# Design review: a nanobody against an anti-sigma factor antagonist

The starting design was a 120-residue nanobody modelled against a largely helical face of an anti-sigma factor antagonist from Streptosporangiaceae.

Target sequence: MVPPDDTAFEVVLGEPGECTVVHIHGAFDWVTSPPLKANVERLWDSLRGGCLVLDLGPMSFCDSTGVGTLIELLNGCRERGVRLVLAAPPAYLRGMLTTTGLIELFEVTETVEQALQGSAGGEAGAGHPSPSR

Starting nanobody: QVQLVETGGGLVQAGGSLRLSCAASGNLSGINLMGWFRQAPGKQRELVAAIFRGGSTKYADSVKGRFTISRDNTKGSVYLQMNSLKPEDTAVYYCAALDLSGGGGLNMYWGRGTQVTVSS

The predicted pose of the binder on its target:
């Protein structure tokens, strides 16, 4: 299935043990979330022990199907020891997640750069446990 | 459809314990996550603890080390063991189940809630 508009997602693979970043552009809904989920699912073996960053900054819209996909990805990541981070969620999504209490299920950062600092394991940025490589 | 029924709430003194139970019925095959939320007067509903289909758990920071969520694998029932209770744990506690089987939707089912009151 191909998204019907200028909506796209872009996967930037990290090296083994580093983060993979998925940039979500445009709408994240019942049309666009299944292809994204399928792409991430093909990557489970390469993501093992690493992290997945979902860049939500360019996202213009997210409905309940999109939120459901975020939860499914979270469960998949937790089953596989992959750290999931939501980067730059738009205020409407953060508000919705906060109001329902679901936001506490997720690790959230304001920028992709912050998410990567927590995962890279550098001298100054090791704020989170990460797999040893 | 999923129906959730909480039991086990009540009045307890600070430092005491309670165990909440959530009986789930209906079609549970699509349930990805079950958990406990709470709402104190004048506050928004907040997550207390969740258990995912794969068995991993998540806790709010305020309850870590004191509360334990568990699941009966055969029944799908969910429990919250609450130890070392504090007055700030006073709230209505809700069982919730998140069903993702609908192919395009997020269905969050809630119980009626059970009152937990912790007196000093």
């Amino acid at each position: 299935m191909v998204p019907p508009d200028d909506t796209a997602f872009e996967v930037v693979l990290g090296e083994p043990g580093e983060c993979t970043v998925v940039h979500i552009h445009g709408a994240f809904d019942w049309v666009t979330s299944p292809p994204l989920k399928a792409n991430v699912e093909r990557l489970w073996d390469s993501l093992r022990g690493g992290c997945l960053v979902l860049d939500l900054g360019p996202m213009s819209f997210c409905d309940s199907t999109g939120v459901g996909t975020l939860i499914e990805l979270l469960n998949g990541c937790r089953e596989r020891g992959v750290r999931l981070v939501l980067a730059a969620p738009p205020a409407y999504l953060r508000g919705m997640l906060t109001t329902t209490g679901l936001i506490e299920l997720f690790e959230v950062t304001e920028t992709v750069e912050q998410a990567l600092q927590g995962s890279a394991g550098g001298e100054a940025g090791a704020g989170h446990p990460s797999p040893s490589r | 459809q999923v129906q959730l029924v909480e039991t086990g709430g009540g009045l307890v003194q600070a430092g005491g314990s309670l165990r909440l139970s959530c009986a789930a019925s209906g079609n549970l095959s699509g349930i990805n996550l079950m958990g406990w939320f709470r709402q104190a007067p004048g506050k928004q509903r907040e997550l207390v603890a969740a258990i995912f289909r794969g068995g991993s758990t998540k806790y709010a920071d305020s309850v870590k080390g004191r509360f334990t969520i568990s699941r009966d694998n055969t029944k799908g029932s969910v429990y919250l063991q609450m130890n070392s209770l504090k007055p700030e744990d006073t709230a209505v506690y809700y069982c919730a189940a998140l069903d993702l089987s609908g192919g395009g939707g997020l269905n969050m089912y809630w119980g009626r809630g059970t009152q937990v009151t912790v007196s000093s």

Numbering is sequential along each chain, not by antibody convention. The nanobody's CDR3 lay across target residues S64 to E72 and reached L102, while CDR2 met L74, N75 and R78. Binder residues L33, L47 and K58 gathered around target L105, and framework F37 rested against target G101.

Every structure and binding effect here was computed, not measured. Each trial mutated the current lead, initially the starting design, and was compared with it.

## Trial 1: G54D+L98F

By the model's reckoning, G54D+L98F was a stronger binder than the starting design. In CDR3, F98 traded target I71 for L102, while binder L106 picked up I71 and M108 lost L102. In CDR2, D54 made fuller contact with target E79 than glycine had, despite their like charges. The ring may have filled the hydrophobic surface better, but neither mutation was isolated. Both were carried forward.

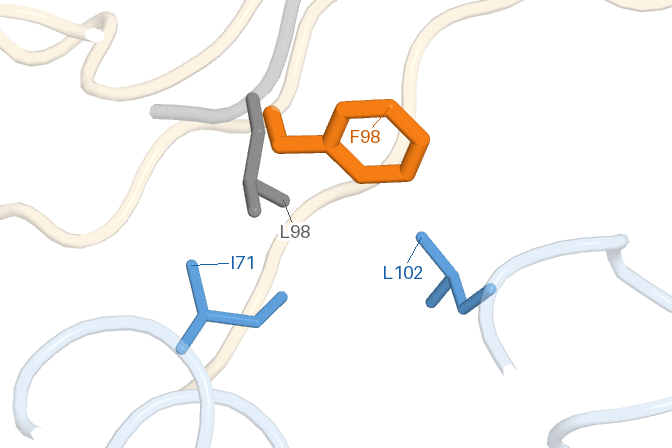
L98F near target I71 and L102, with the old side chain gray, the new one orange and target residues blue. The close-ups each come from a single predicted structure, whose polar contacts are dashed; only those that persist from model to model count as bonds in the text.

## Trial 2: L106V

The predicted effect of L106V on binding was neutral. This CDR3 residue kept its backbone hydrogen bond to target S64 and its contact with V67, exchanging I71 for G68. A main-chain bond can survive a shorter side chain, which may explain the tolerance. The lead kept L106.

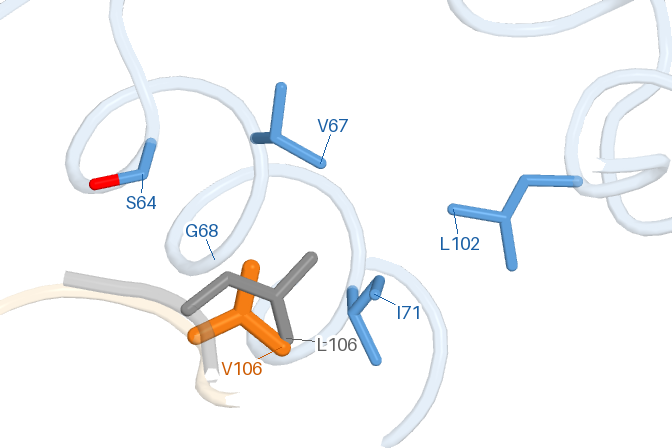
L106V with target S64, V67, G68, I71 and L102.

## Trial 3: S56W+F98I

Modelled binding after S56W+F98I was worse than the current lead's. In CDR2, tryptophan gave up serine's hydrogen bond to target R78 and touched the terminal R133 instead, and binder T57 also lost its bond to R78. I98 shifted from target L102 to I71, which binder L106 lost. Releasing R78 was a plausible cost, though either mutation could have contributed. Neither was kept.

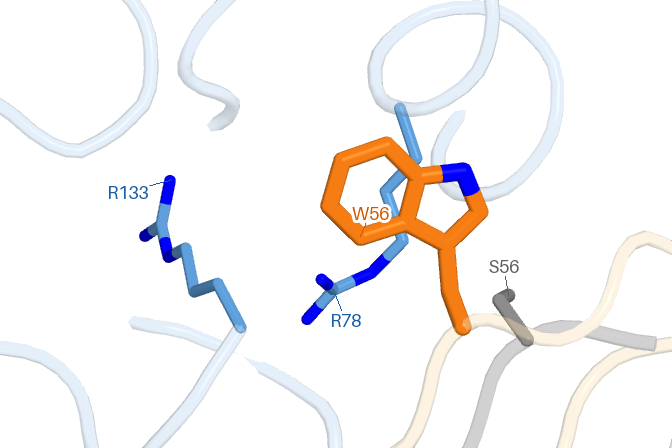
S56W with target R78 and R133.

## Trial 4: N32Q

N32Q was a large predicted upgrade to binding. In CDR1, asparagine had only grazed target N75, whereas glutamine made both side-chain and backbone hydrogen bonds with it and lay against I71. Binder L33 gained contacts with target I71 and L105, and R53 with N75, although L100 lost I71. One extra methylene apparently brought the amide within reach of its partner. This variant became the current lead.

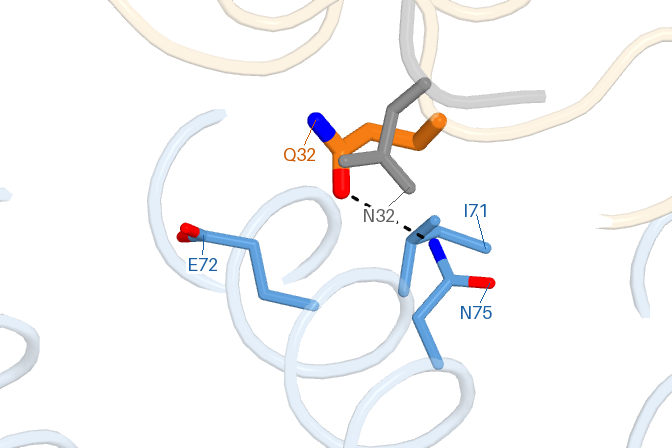
N32Q with target I71, E72 and N75.

## Trial 5: G30N+G102S

For G30N+G102S, the model predicted an increase in binding. Neither position, in CDR1 and CDR3 respectively, touched the target consistently before or after, and binder G104 lost a backbone hydrogen bond to target S64. The contacts did not explain the gain, though replacing glycines can restrain a loop. Both mutations joined the lead.

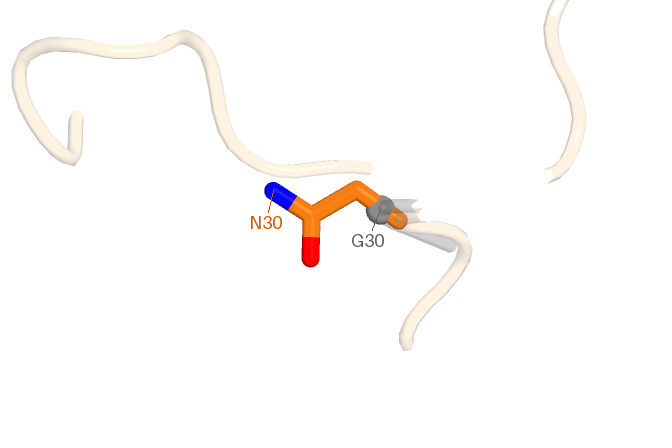
G30N, with no target residue close enough to be drawn.

## Trial 6: F52L+M108T

F52L+M108T was expected to be strongly detrimental to binding. L52 in CDR2 still met target L74 and R78 and added N75, but T108 in CDR3 lost methionine's contact with target T100. The pose shifted, separating binder K58 from target L105 and binder E46 from E104. Two large hydrophobic side chains had shrunk together, and either might have supported the orientation. The pair was dropped.

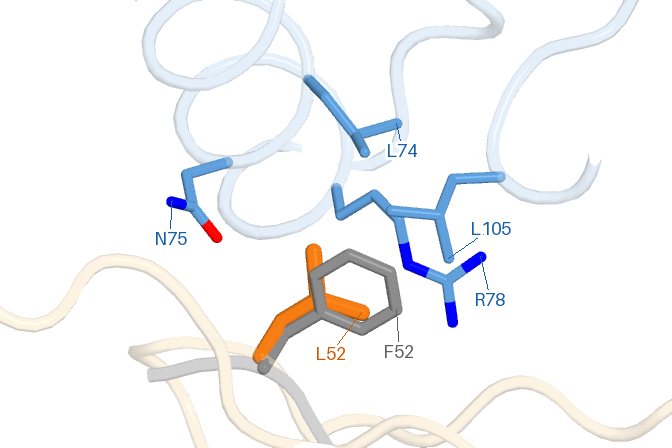
F52L with target L74, N75, R78 and L105.

## Trial 7: Q32Y+A50Y

The model rated Q32Y+A50Y a far weaker binder than the current lead. It found no reliable placement, so new contacts could not be read. Tyrosine removed the amide that had bonded to target N75, and a second ring replaced a small CDR2 residue at the edge of target L105. Lost bonding or crowding could have been responsible, and the lead stood.

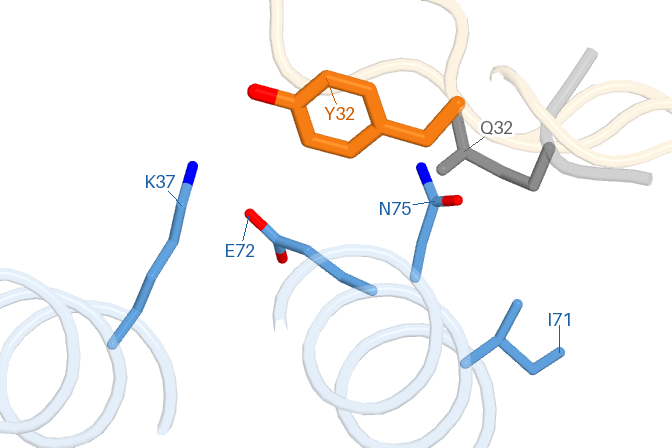
Q32Y with target K37, I71, E72 and N75.

## Trial 8: K58I

The computed effect of K58I alone was severely detrimental. The CDR2 lysine had rested against target L105, and with isoleucine the complex had no dependable pose. Greater hydrophobicity was evidently not enough beside that leucine; branching close to the backbone may have fitted poorly. K58 stayed.

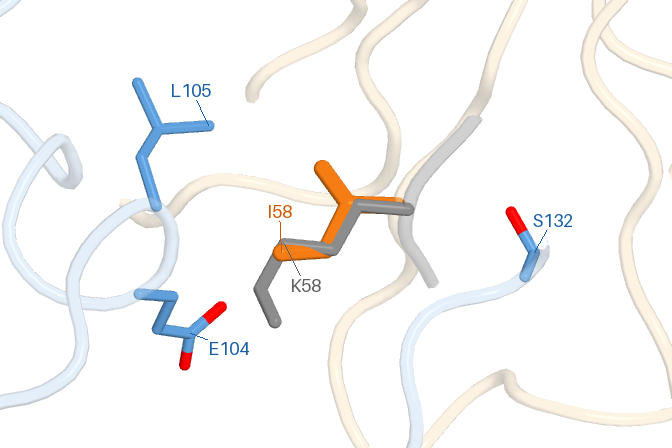
K58I with target E104, L105 and S132.

## Trial 9: Q32Y+F98L

Predicted binding after Q32Y+F98L fell far below the current lead's. The mutations removed the amide serving target N75 and the ring touching L102, and the model could not settle on a binding mode. Q32Y recurred from trial 7, making it a suspect, but it was again not isolated. Both were discarded.

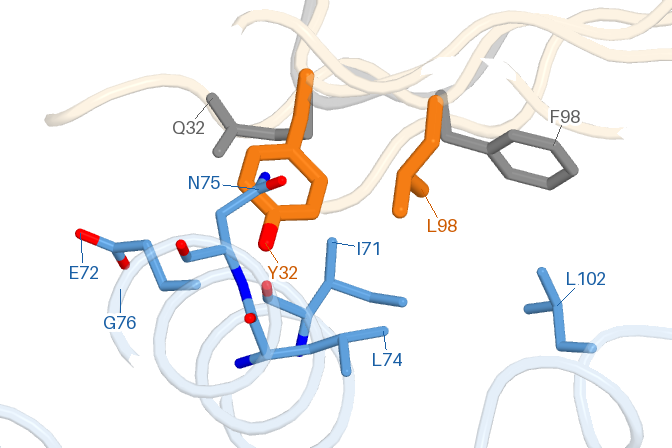
Q32Y+F98L laid onto the earlier design's pose, with target I71, N75 and L102 among the residues drawn.

## Trial 10: L100V

L100V came out as a neutral mutation for predicted binding. Valine preserved this CDR3 position's contacts with target G68 and E72, although binder L106 lost G68 and I71. A smaller aliphatic group seemed sufficient over this part of the helix. The lead retained L100.

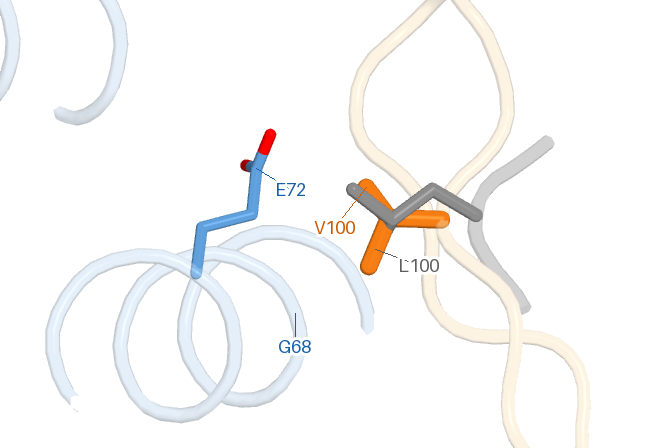
L100V with target G68 and E72.

## Trial 11: A50D+F52L

The modelled change for A50D+F52L was a large decrease in binding. No trustworthy pose emerged. Aspartate introduced a charge where alanine had skimmed the hydrophobic target L105, and leucine removed the ring lying against L74 and R78. Either could have disrupted the CDR2 surface, and neither was adopted.

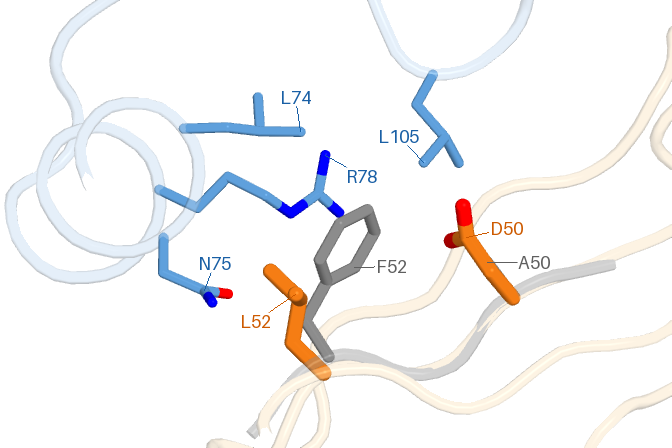
A50D+F52L laid onto the earlier design's pose, with target L74, N75, R78 and L105.

## Trial 12: K58Y

Relative to the current lead, K58Y was likely neutral for binding, according to the model. Tyrosine kept target L105 and added E104, and binder F52 also reached L105. Meanwhile binder L47 lost E104, and E46 no longer sat near that like charge. Unlike isoleucine, lysine and tyrosine both begin with an unbranched methylene, which may suit this site. The lead was unchanged.

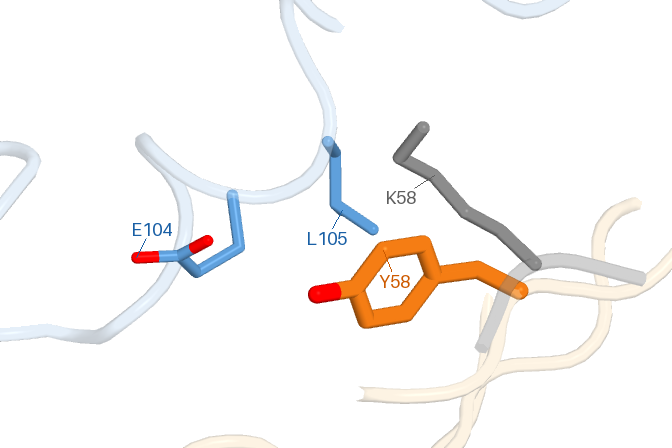
K58Y with target E104 and L105.

## Trial 13: R53T

By the model's estimate, R53T was a weaker binder than the current lead. The CDR2 arginine had lain against target N75 and formed a salt bridge with E79; threonine offered only a hydrogen bond to E79. Reach and positive charge probably both mattered, and moving binder E46 away from target E104 did not compensate. R53 remained.

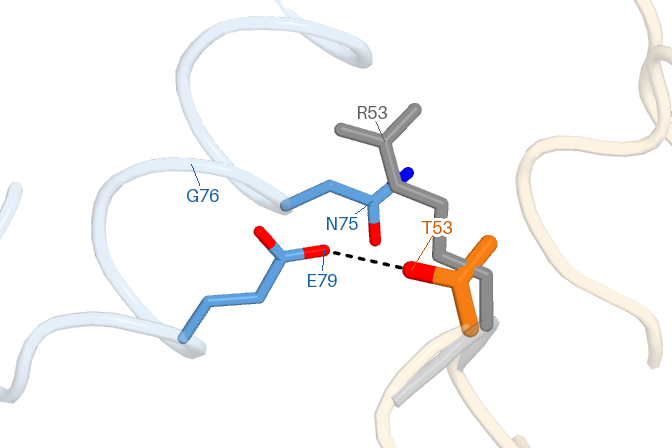
R53T with target N75, G76 and E79.

## Trial 14: D54G+F98L

The predicted effect of D54G+F98L was detrimental. Glycine only brushed target E79, and although L98 touched both I71 and L102, binder L33 lost I71. Reversing trial 1 thus supported that pair in the newer background, without separating its two members. The lead kept D54 and F98.

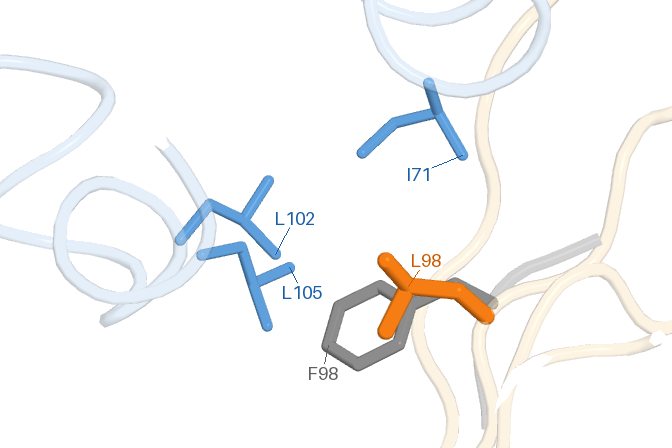
F98L with target I71, L102 and L105.

## Trial 15: K58M+G104N

Computed binding after K58M+G104N was much worse than the current lead's. Methionine maintained the contact with target L105, while CDR3 position 104 stayed marginal beside target S64 and T65 and lost its slight touch on G68. These small changes did not explain the drop. Losing lysine's charge or glycine's flexibility remained possible causes, and neither mutation was kept.

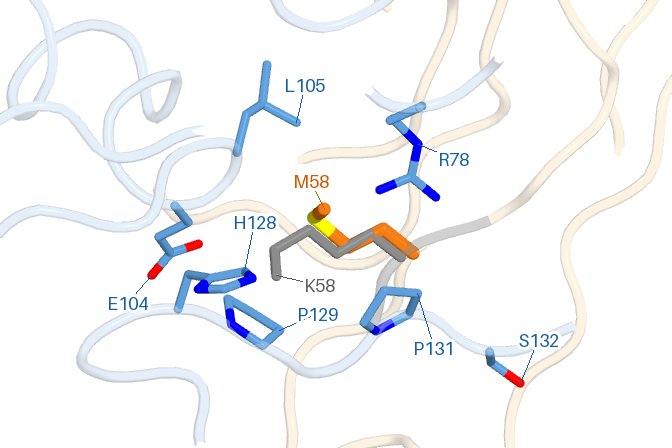
K58M with target R78, E104, L105 and residues of the C-terminal tail.

## Trial 16: D54V

D54V was a predicted downgrade to binding. Valine contacted target E79 as aspartate had, so the contacts offered no explanation. Removing an acid beside another acid might seem helpful, but aspartate may have better suited the loop's shape or polar surroundings. D54 was retained.

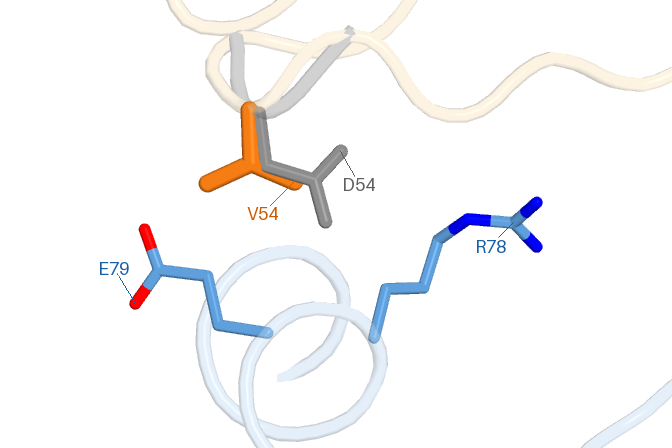
D54V with target R78 and E79.

## Trial 17: Q32Y+D54Y

For Q32Y+D54Y, the model forecast a steep decrease in binding. Bulky rings replaced the polar side chains facing target N75 and E79, and no credible pose resulted. Every variant containing Q32Y had ended this way, consistent with a need for glutamine's fit, although each carried a second mutation. This pair was also set aside.

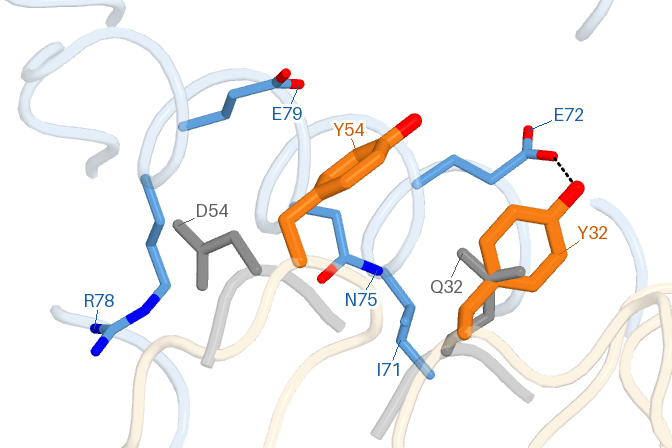
Q32Y+D54Y with target I71, E72, N75, R78 and E79.

## The final design and what the target wants

The best design was the lead from trial 5, carrying G30N, N32Q, G54D, L98F and G102S. It was predicted to bind far better than the start, with a confidently modelled interface.

Final nanobody: QVQLVETGGGLVQAGGSLRLSCAASGNLSNIQLMGWFRQAPGKQRELVAAIFRDGSTKYADSVKGRFTISRDNTKGSVYLQMNSLKPEDTAVYYCAAFDLSSGGGLNMYWGRGTQVTVSS

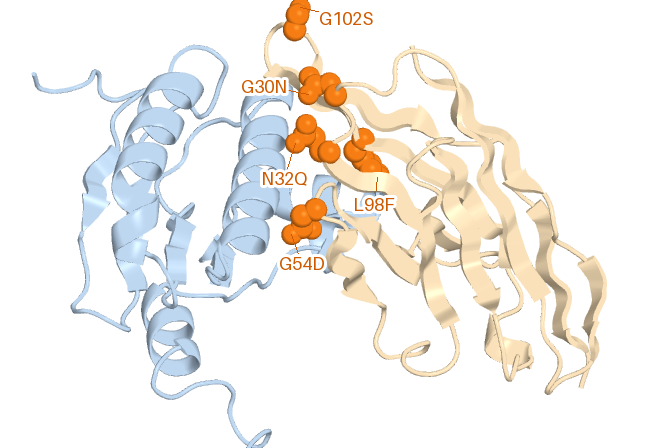
The whole final complex, with the target pale blue, the binder pale orange and side chains that differ from the start as orange spheres.

The predictions favored polar partners along the target's N75, R78 and E79. Binder Q32, bonding to N75, was the clearest single gain. R53 supplied a long, positive partner for E79, aspartate outperformed valine at 54, and S56 and T57 held R78 by hydrogen bonds.

Hydrophobic cover for target I71, L74, L102 and L105 came from binder L33, L47, F52, F98 and L106, with M108 on target T100. Support for F52, F98 and M108 came only from paired mutations, as did that for N30 and S102. Binder positions 100 and 106 accepted leucine or valine, and 58 accepted lysine or tyrosine.

The predictions argued directly against isoleucine at 58, threonine at 53 and valine at 54. With less certainty, they discouraged tyrosine at 32, bulk or charge at 50, leucine at 52, tryptophan at 56, and the K58M+G104N pair.